# Reshaping a nanobody against a bacterial acetyltransferase

The surface covered by this nanobody, on an acetyltransferase from Pseudomonadota, combines several kinds of chemistry. It includes a methionine-bearing helix, strands with backbone groups available for hydrogen bonding, an exposed tryptophan, and a polar loop running into a helix that carries a lysine.

Target sequence: MEIVLKKFGSVDFDDYLRLVSDIRVMAMITERSIPADEARRDYDTLLADNQAQGSLGHFRILSAPQCDFIGLAKLSLTKEDPHAAELGYMMLPEYWGQGIGGKVARLLVELADRQPGLRSLFAIIDPSNLPSRKILTGAGFTTRELKDFDGLPGEILERQVRRSENSR

Starting nanobody: QVQLQESGGGLVQPGGSLRLSCAASGSIFSFNAIGWYRQTPGNQRELVATIDSDGDTLYADSLKGRFTISRENAENTVYLQMNSLKPEDTAIYYCKYVNGGSASLLPSYWGQGTQVTVSS

The predicted pose of the binder on its target:
Amino acid sequence: MEIVLKKFGSVDFDDYLRLVSDIRVMAMITERSIPADEARRDYDTLLADNQAQGSLGHFRILSAPQCDFIGLAKLSLTKEDPHAAELGYMMLPEYWGQGIGGKVARLLVELADRQPGLRSLFAIIDPSNLPSRKILTGAGFTTRELKDFDGLPGEILERQVRRSENSR
Amino acid sequence: QVQLQESGGGLVQPGGSLRLSCAASGSIFSFNAIGWYRQTPGNQRELVATIDSDGDTLYADSLKGRFTISRENAENTVYLQMNSLKPEDTAIYYCKYVNGGSASLLPSYWGQGTQVTVSS
């Protein structure tokens, strides 16, 4: 399956809501599903961030050429280090186990390697998330640190940007 | 909805063995990873072992060789075989459903836990 990444825009809320309201995606067990009004507020923040991020930010993962919505990809600059970007993705369960996560990670890494001024990428996963660890290490990431995120065990993996010196 | 139930904990002498079970319900068992974590009072949960849908495994370095994780898909169950147990292994052991379709840190979906106590 070929895929493309396209930034989220004002007309794409229903795809975002479909993704973040799926309990299988969010792994919520006890509290609540994310209600649409909360998802809308989060989405408005995402759109504002996308405007500030230029060519980076949050992207729809789409099948090509059909343009079916698969999920969300992220390559976002941080406030703490403007030379580092966070890589992430979330996919609808129908698309898991098909090698799509690896294609998404490759596309995000290629985008990062073309960004002037960007020096490093990182990703944060659950330490037990072996499927995503295999994807990230295959894309050149290595573990930097294990860290607790307010009670959530986390693993930070890092990759240096590899610039192309010449264009063709 | 995914539900996780740990069992198999108990009191054991040093050098003994226990087998923990994590029974999962829900249609997504075969597409995700199931991990074991452990926690002592006042401390953070730490990874013990994880197994994915391909049967690939990862163990915490300090536990390698003493613990074995395995999965039985027909029963939707993941096992943790713990051998050569030490007092330092005393903890509550939690299984965790892991969304392998995401590379981001999501809210955790934990089981209730099972107590393992290693003492003479």

All structures and binding outcomes here are computational predictions, presumably reasonable guesses but not measured results. Numbering runs sequentially along each chain and follows no antibody scheme. Each step mutated the reference, meaning the best design so far. Mutations always refer to the nanobody.

## Step 1: T50Y/A103L

T50 in CDR2 lay against target S128 and L130, hydrogen bonding to the S128 backbone. A103 in CDR3 paired its backbone with target Y89. The model said these mutations greatly weakened the interface. It could not place the variant reliably, so there were no new contacts to read. Either larger side chain may have crowded a close fit.

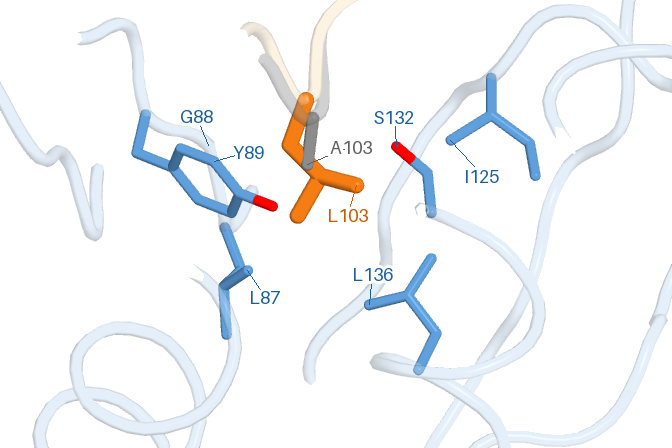
A103L near target L87, Y89 and L136, with the old side chain gray, the new one orange and the target's residues blue. Dashes in these pictures mark polar contacts in a single prediction; the discussion ignores those that don't recur across predictions.

## Step 2: K96N/V98L

In CDR3, K96 formed a salt bridge with target D126, and V98 rested on target S128 and N129. Predicted binding suffered badly, and no dependable pose emerged. Asparagine cannot supply lysine's charge, and leucine may fit this loop poorly, but the two effects could not be separated.

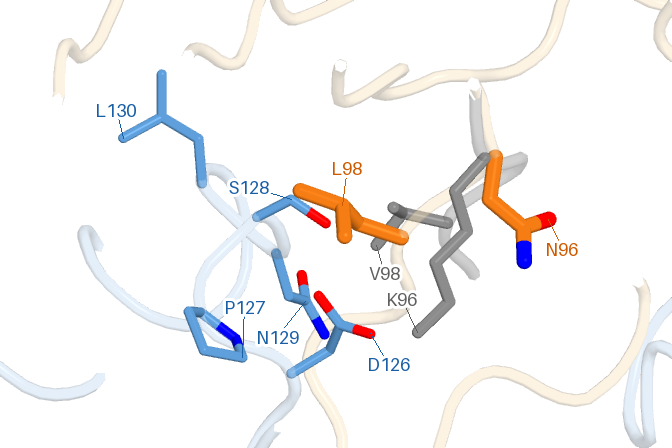
K96N/V98L, laid onto the earlier design's pose, beside target D126, S128 and N129.

## Step 3: T50A/D52S

T50 held its hydrogen bond to target S128, while D52 touched target L130 and P131 and paired with K134. The predicted effect on binding was neutral, and the reference stayed. Both smaller residues kept the packing but gave up the polar interactions, which suggested that neither bond was essential.

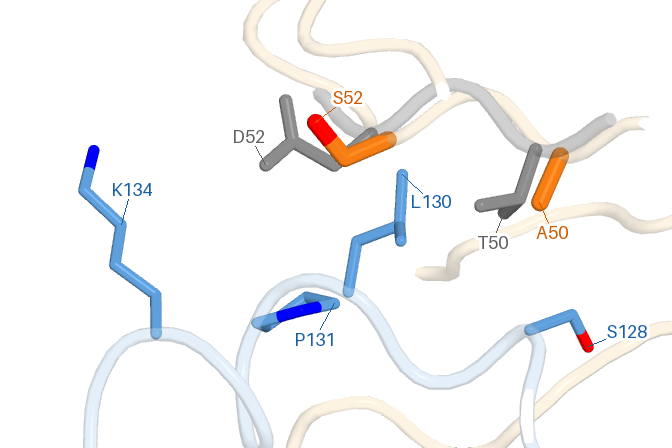
T50A/D52S with target S128, L130, P131 and K134.

## Step 4: D56E/V98Y

D56 in CDR2 formed another salt bridge to target K134, and V98 sat on the target's S128–N129 turn. In this variant, predicted recognition was far poorer, with no trustworthy placement. Glutamate preserves the charge, so suspicion fell on a second enlargement of V98, though neither was tested alone.

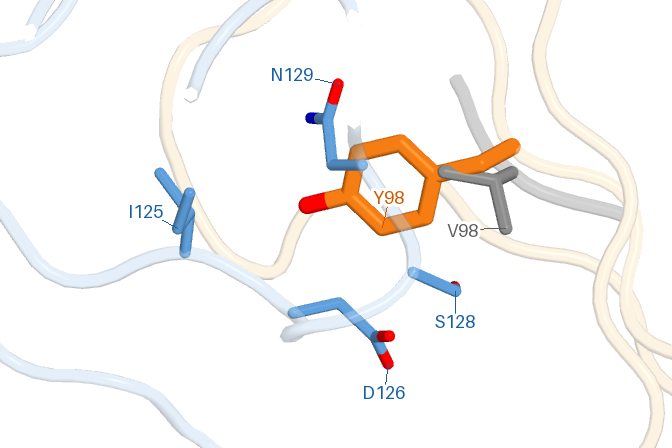
V98Y near target D126, S128 and N129.

## Step 5: G101A/A103V/P107S/S108G

Within CDR3, G101 and A103 made backbone hydrogen bonds to target M91 and Y89, respectively. P107 and S108 only grazed target L152. The model said the set strengthened the interface, and it became the reference.

A101 traded the M91 bond for packing on target W96. V103 kept the Y89 bond and added contact with target G88 and L136. S107 bonded to the target's M28 backbone, while G108 made little contact. Modest hydrophobic additions and a more flexible loop may both have helped.

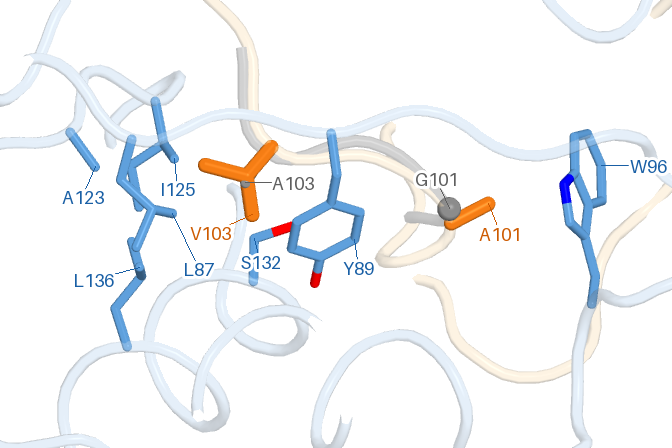
G101A/A103V among target Y89, W96 and L136.

## Step 6: N32T/L105Y

N32 in CDR1 brushed target P131, and L105 now only skimmed target I29 and I124. Predicted binding was essentially unaffected, so the reference stood. T32 remained peripheral, while Y105 reached target I29, L72, K74, Y89 and M90. Its broader footprint brought no evident gain.

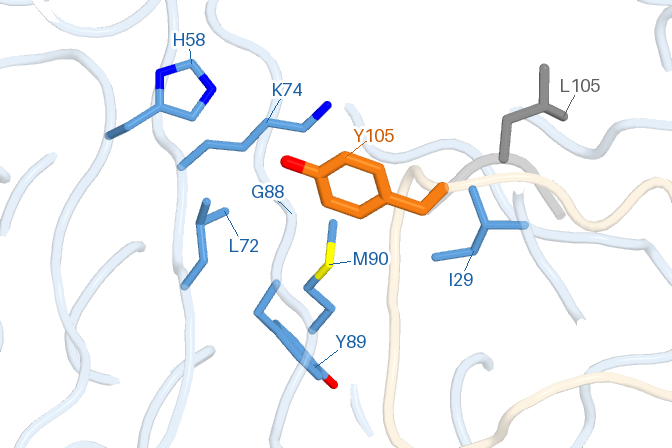
L105Y with target I29, L72, K74, Y89 and M90.

## Step 7: S102F/L106Y

S102 touched target M90 and bonded through its backbone to target S132. L106 lay loosely near target M28, D126 and L152. The computed effect on binding was favorable, and both mutations were carried forward.

F102 kept those contacts and spread across target V25, M28, I29 and W96, a hydrophobic patch well suited to an aromatic ring. Y106 packed against target I29 and L152 and made a backbone bond to I29. Burying more nonpolar surface probably helped, although the credit was shared.

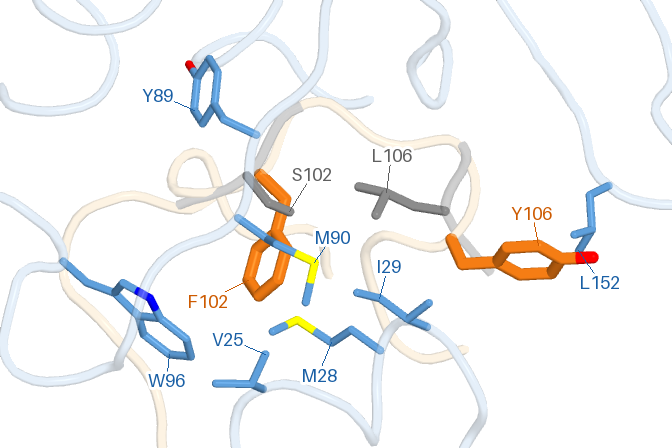
S102F/L106Y against target V25, M28, I29, M90, W96 and L152.

## Step 8: D54Q/L105K/G108P/Y109D

D54 paired with target K134, and L105 now nestled against target I124, F149 and L152. Y109 rested on target M28, which G108 hardly reached. Predicted recognition of the target was much poorer.

Q54 and D109 had no persistent contacts, K105 lost L152, and P108 only brushed target E31. Placing charges where hydrophobic side chains had packed was plausibly costly, and proline may have constrained the loop.

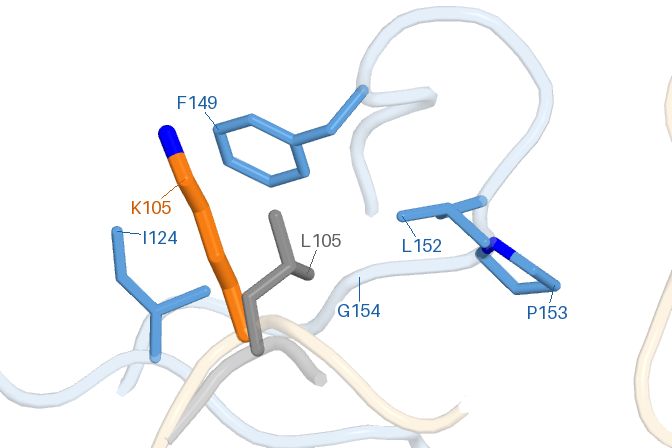
L105K beside target I124, F149 and L152.

## Step 9: D54Y/A101P/V103L/S107D

D54 had its salt bridge to target K134, A101 touched target W96, and V103 sat against target G88, Y89 and L136. S107 was only lightly engaged. The model predicted a much weaker interface.

Y54 lost the salt bridge, and D107 stayed marginal. P101 added contacts with target Y89 and M91, and L103 reached target L87, but nearby N99 lost its backbone bond to target N129. The extra bulk and rigidity may have distorted CDR3.

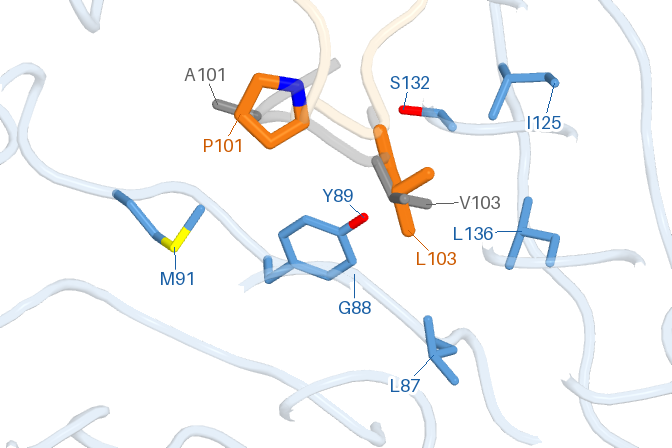
A101P/V103L near target L87, Y89, M91 and L136.

## Step 10: F29S/F31L

In CDR1, F29 leaned on target W96, and F31 on target P131 and I135. Predicted binding improved, making this the new reference.

S29 still touched W96, and L31 retained only P131. Elsewhere, the nanobody's Q1 met target I23, and S107 hydrogen bonded to target N129. Smaller CDR1 residues may have let the domain settle differently, but the contacts did not clearly explain the gain.

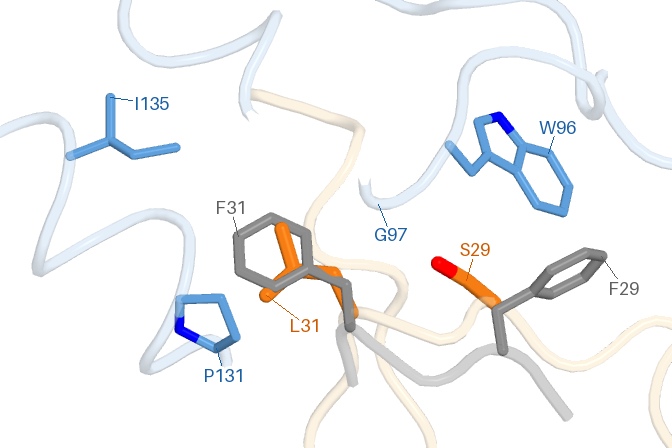
F29S/F31L with target W96, P131 and I135.

## Step 11: S27Y/V103Q

S27 in CDR1 hovered near target R24 and W96, while V103 lay along target G88 and Y89. The modelled effect on binding was detrimental.

Y27 packed on R24 and W96, and Q103 gained a hydrogen bond to target S132. However, the nanobody's N99 and G100 lost their backbone bonds to target N129 and S132. A longer, polar residue at 103 may have displaced its neighbors.

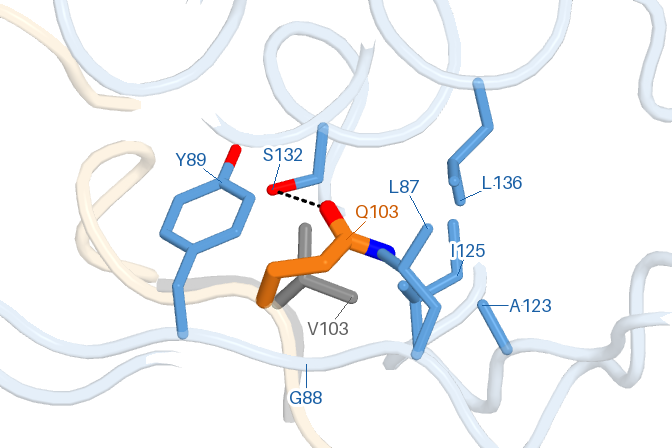
V103Q among target G88, Y89, S132 and L136.

## Step 12: D52Y/S107N

D52 packed on target L130 and P131 and paired with K134, while S107 bonded to target N129. Computed recognition was far poorer in this variant.

Y52 touched K134 without a salt bridge, and both position 107 and N99 lost their bonds to N129. Since serine had been tolerated at 52, tyrosine's bulk or the disruption around N129 seemed likelier causes than the missing charge.

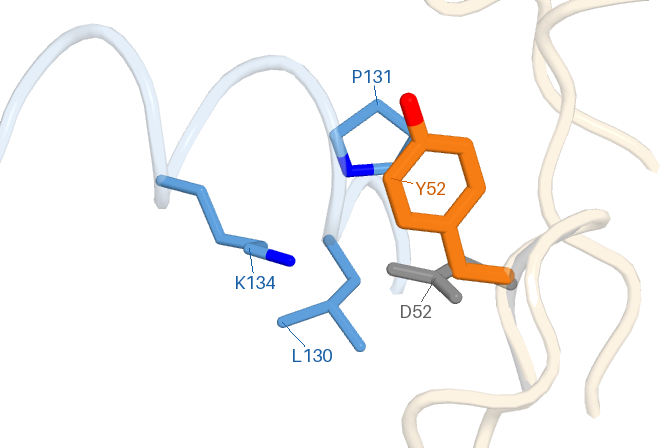
D52Y beside target L130, P131 and K134.

## Step 13: D52N/N99Q

D52 again started out paired with target K134. N99 touched target M28 and made a backbone bond to target N129. According to the model, the mutations weakened the interface.

N52 kept its packing, but the salt bridges from both 52 and D54 disappeared. Q99 reached target W96 while losing the N129 bond, and L105 lost its backbone bond to target I124. A shift in CDR3 was a plausible cause.

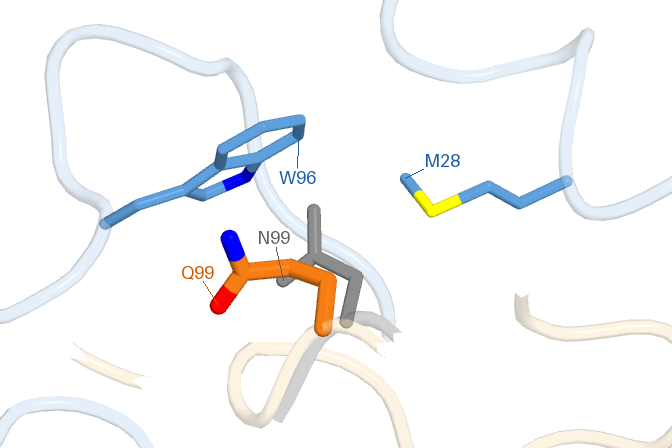
N99Q with target M28 and W96.

## Step 14: N32Q/G100S/V103Y/L105F

N32 was barely in reach of target P131, and G100 bonded to target S132. V103 and L105 paired with the backbones of target Y89 and I124. Predicted binding suffered heavily.

Q32 stayed marginal, Y103 reached target K74, and F105 added target I125. S100 switched its bond to Y89, while the backbone bonds from F102 to S132 and from 105 to I124 vanished. The loop probably could not absorb so much added volume.

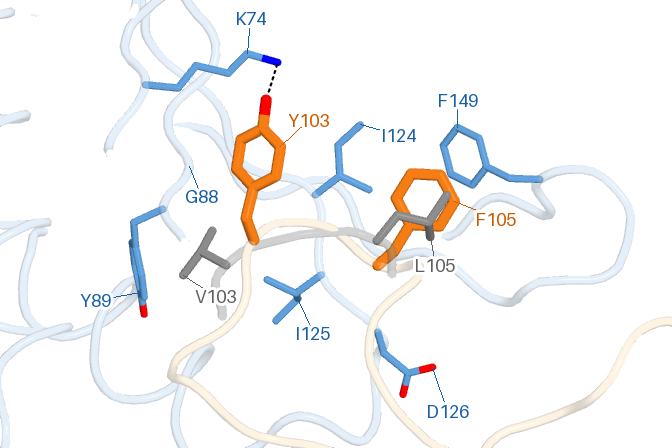
V103Y/L105F near target K74, Y89, I124 and F149.

## Step 15: N32F/T50N/K96F/F102V

N32 skirted target P131, T50 bonded to target S128, and K96 paired with target D126. F102 covered the target's patch around M28 and M90. The predicted effect was strongly detrimental.

F32 and N50 changed little in their contacts. F96 put a nonpolar ring against the D126 carboxylate, and V102 lost target V25, M28 and W96. Both changes were chemically plausible liabilities, though neither was isolated.

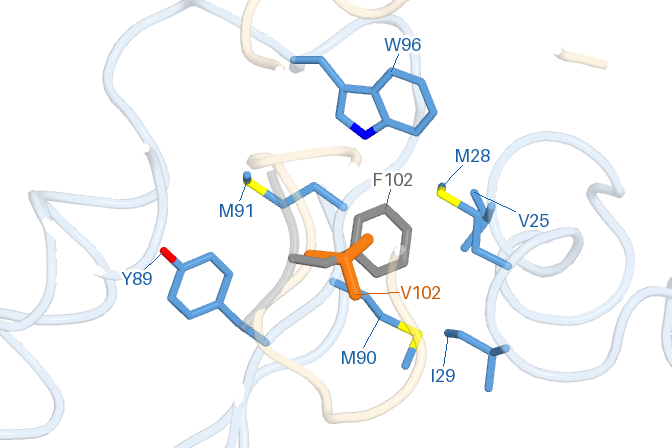
F102V facing target V25, M28, M90 and W96.

## Step 16: S27L/D52S

S27 lay just off target R24 and W96, and D52 held its salt bridge to target K134. Predicted recognition remained intact, and the reference was kept.

L27 packed on R24 and W96, while S52 stayed against target L130 and P131. Both 52 and D54 lost their K134 bridges. Unless leucine compensated, these pairings contributed little, so their loss alone was unlikely to explain steps 8, 9 or 13.

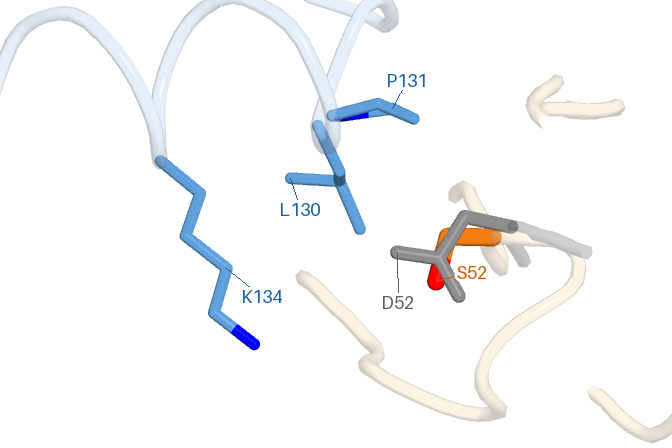
D52S with target L130, P131 and K134.

## Step 17: N32M/A101M

N32 had only fleeting contact with target P131, and A101 rested on target W96. The model said this pair sharply weakened the interface.

M32 gained nothing, M101 added target M91, and the nanobody's Q1 and L31 lost target I23 and P131, respectively. These small changes did not explain so large a drop, though crowding was possible at either site.

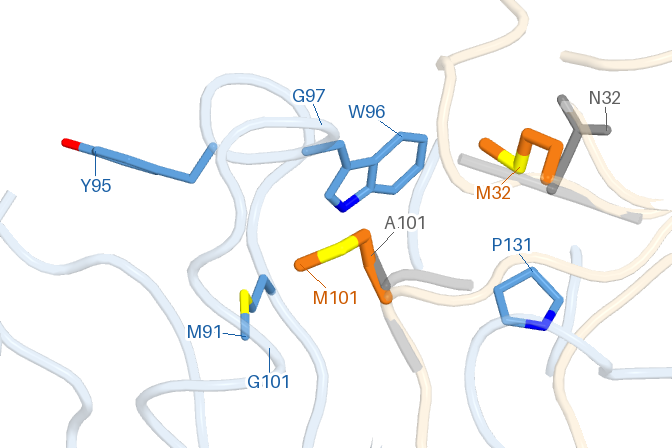
N32M/A101M near target M91, W96 and P131.

## The resulting design

The best design came from step 10 and carried F29S/F31L/G101A/S102F/A103V/L106Y/P107S/S108G. Its predicted binding was far better than that of the starting nanobody, and the model placed its interface with confidence.

Final sequence: QVQLQESGGGLVQPGGSLRLSCAASGSISSLNAIGWYRQTPGNQRELVATIDSDGDTLYADSLKGRFTISRENAENTVYLQMNSLKPEDTAIYYCKYVNGAFVSLYSGYWGQGTQVTVSS

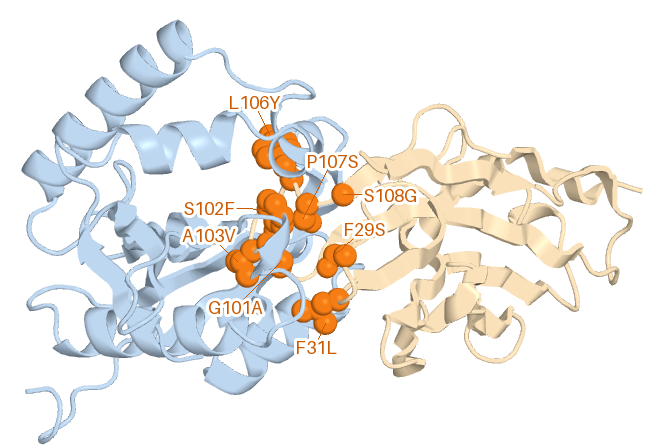
The whole final complex, with the target pale blue, the nanobody pale orange and side chains that differ from the start as orange spheres.

## What this target wants

The predictions favored an interface built around CDR3, with large side chains in selected places. Nanobody F102 supplied an aromatic ring for target V25, M28, M90 and W96, while Y106 covered target I29 and L152. Between these sat compact V103 and hydrophobic L105, pairing with the backbones of target Y89 and I124. Small residues at 100 and 101 and serine at 107 completed the favored loop.

Along the target's D126–K134 stretch, the predictions favored keeping the nanobody's positive K96 opposite D126 and a compact V98 next to it. Framework Y37 and L47 also met this stretch but were never varied. CDR2 tolerated small replacements at 50 and 52, and not every salt bridge to target K134 appeared necessary. In CDR1, serine and leucine at 29 and 31 were together preferred over phenylalanines.

Changes to avoid included bulk at nanobody positions 32, 50, 52, 98 and 101, anything larger than valine at 103, and charge at 105 or 109. All appeared only in poorer variants, though always alongside other mutations. Extra contacts often failed to help the predicted binding, especially when CDR3 lost backbone hydrogen bonds in exchange.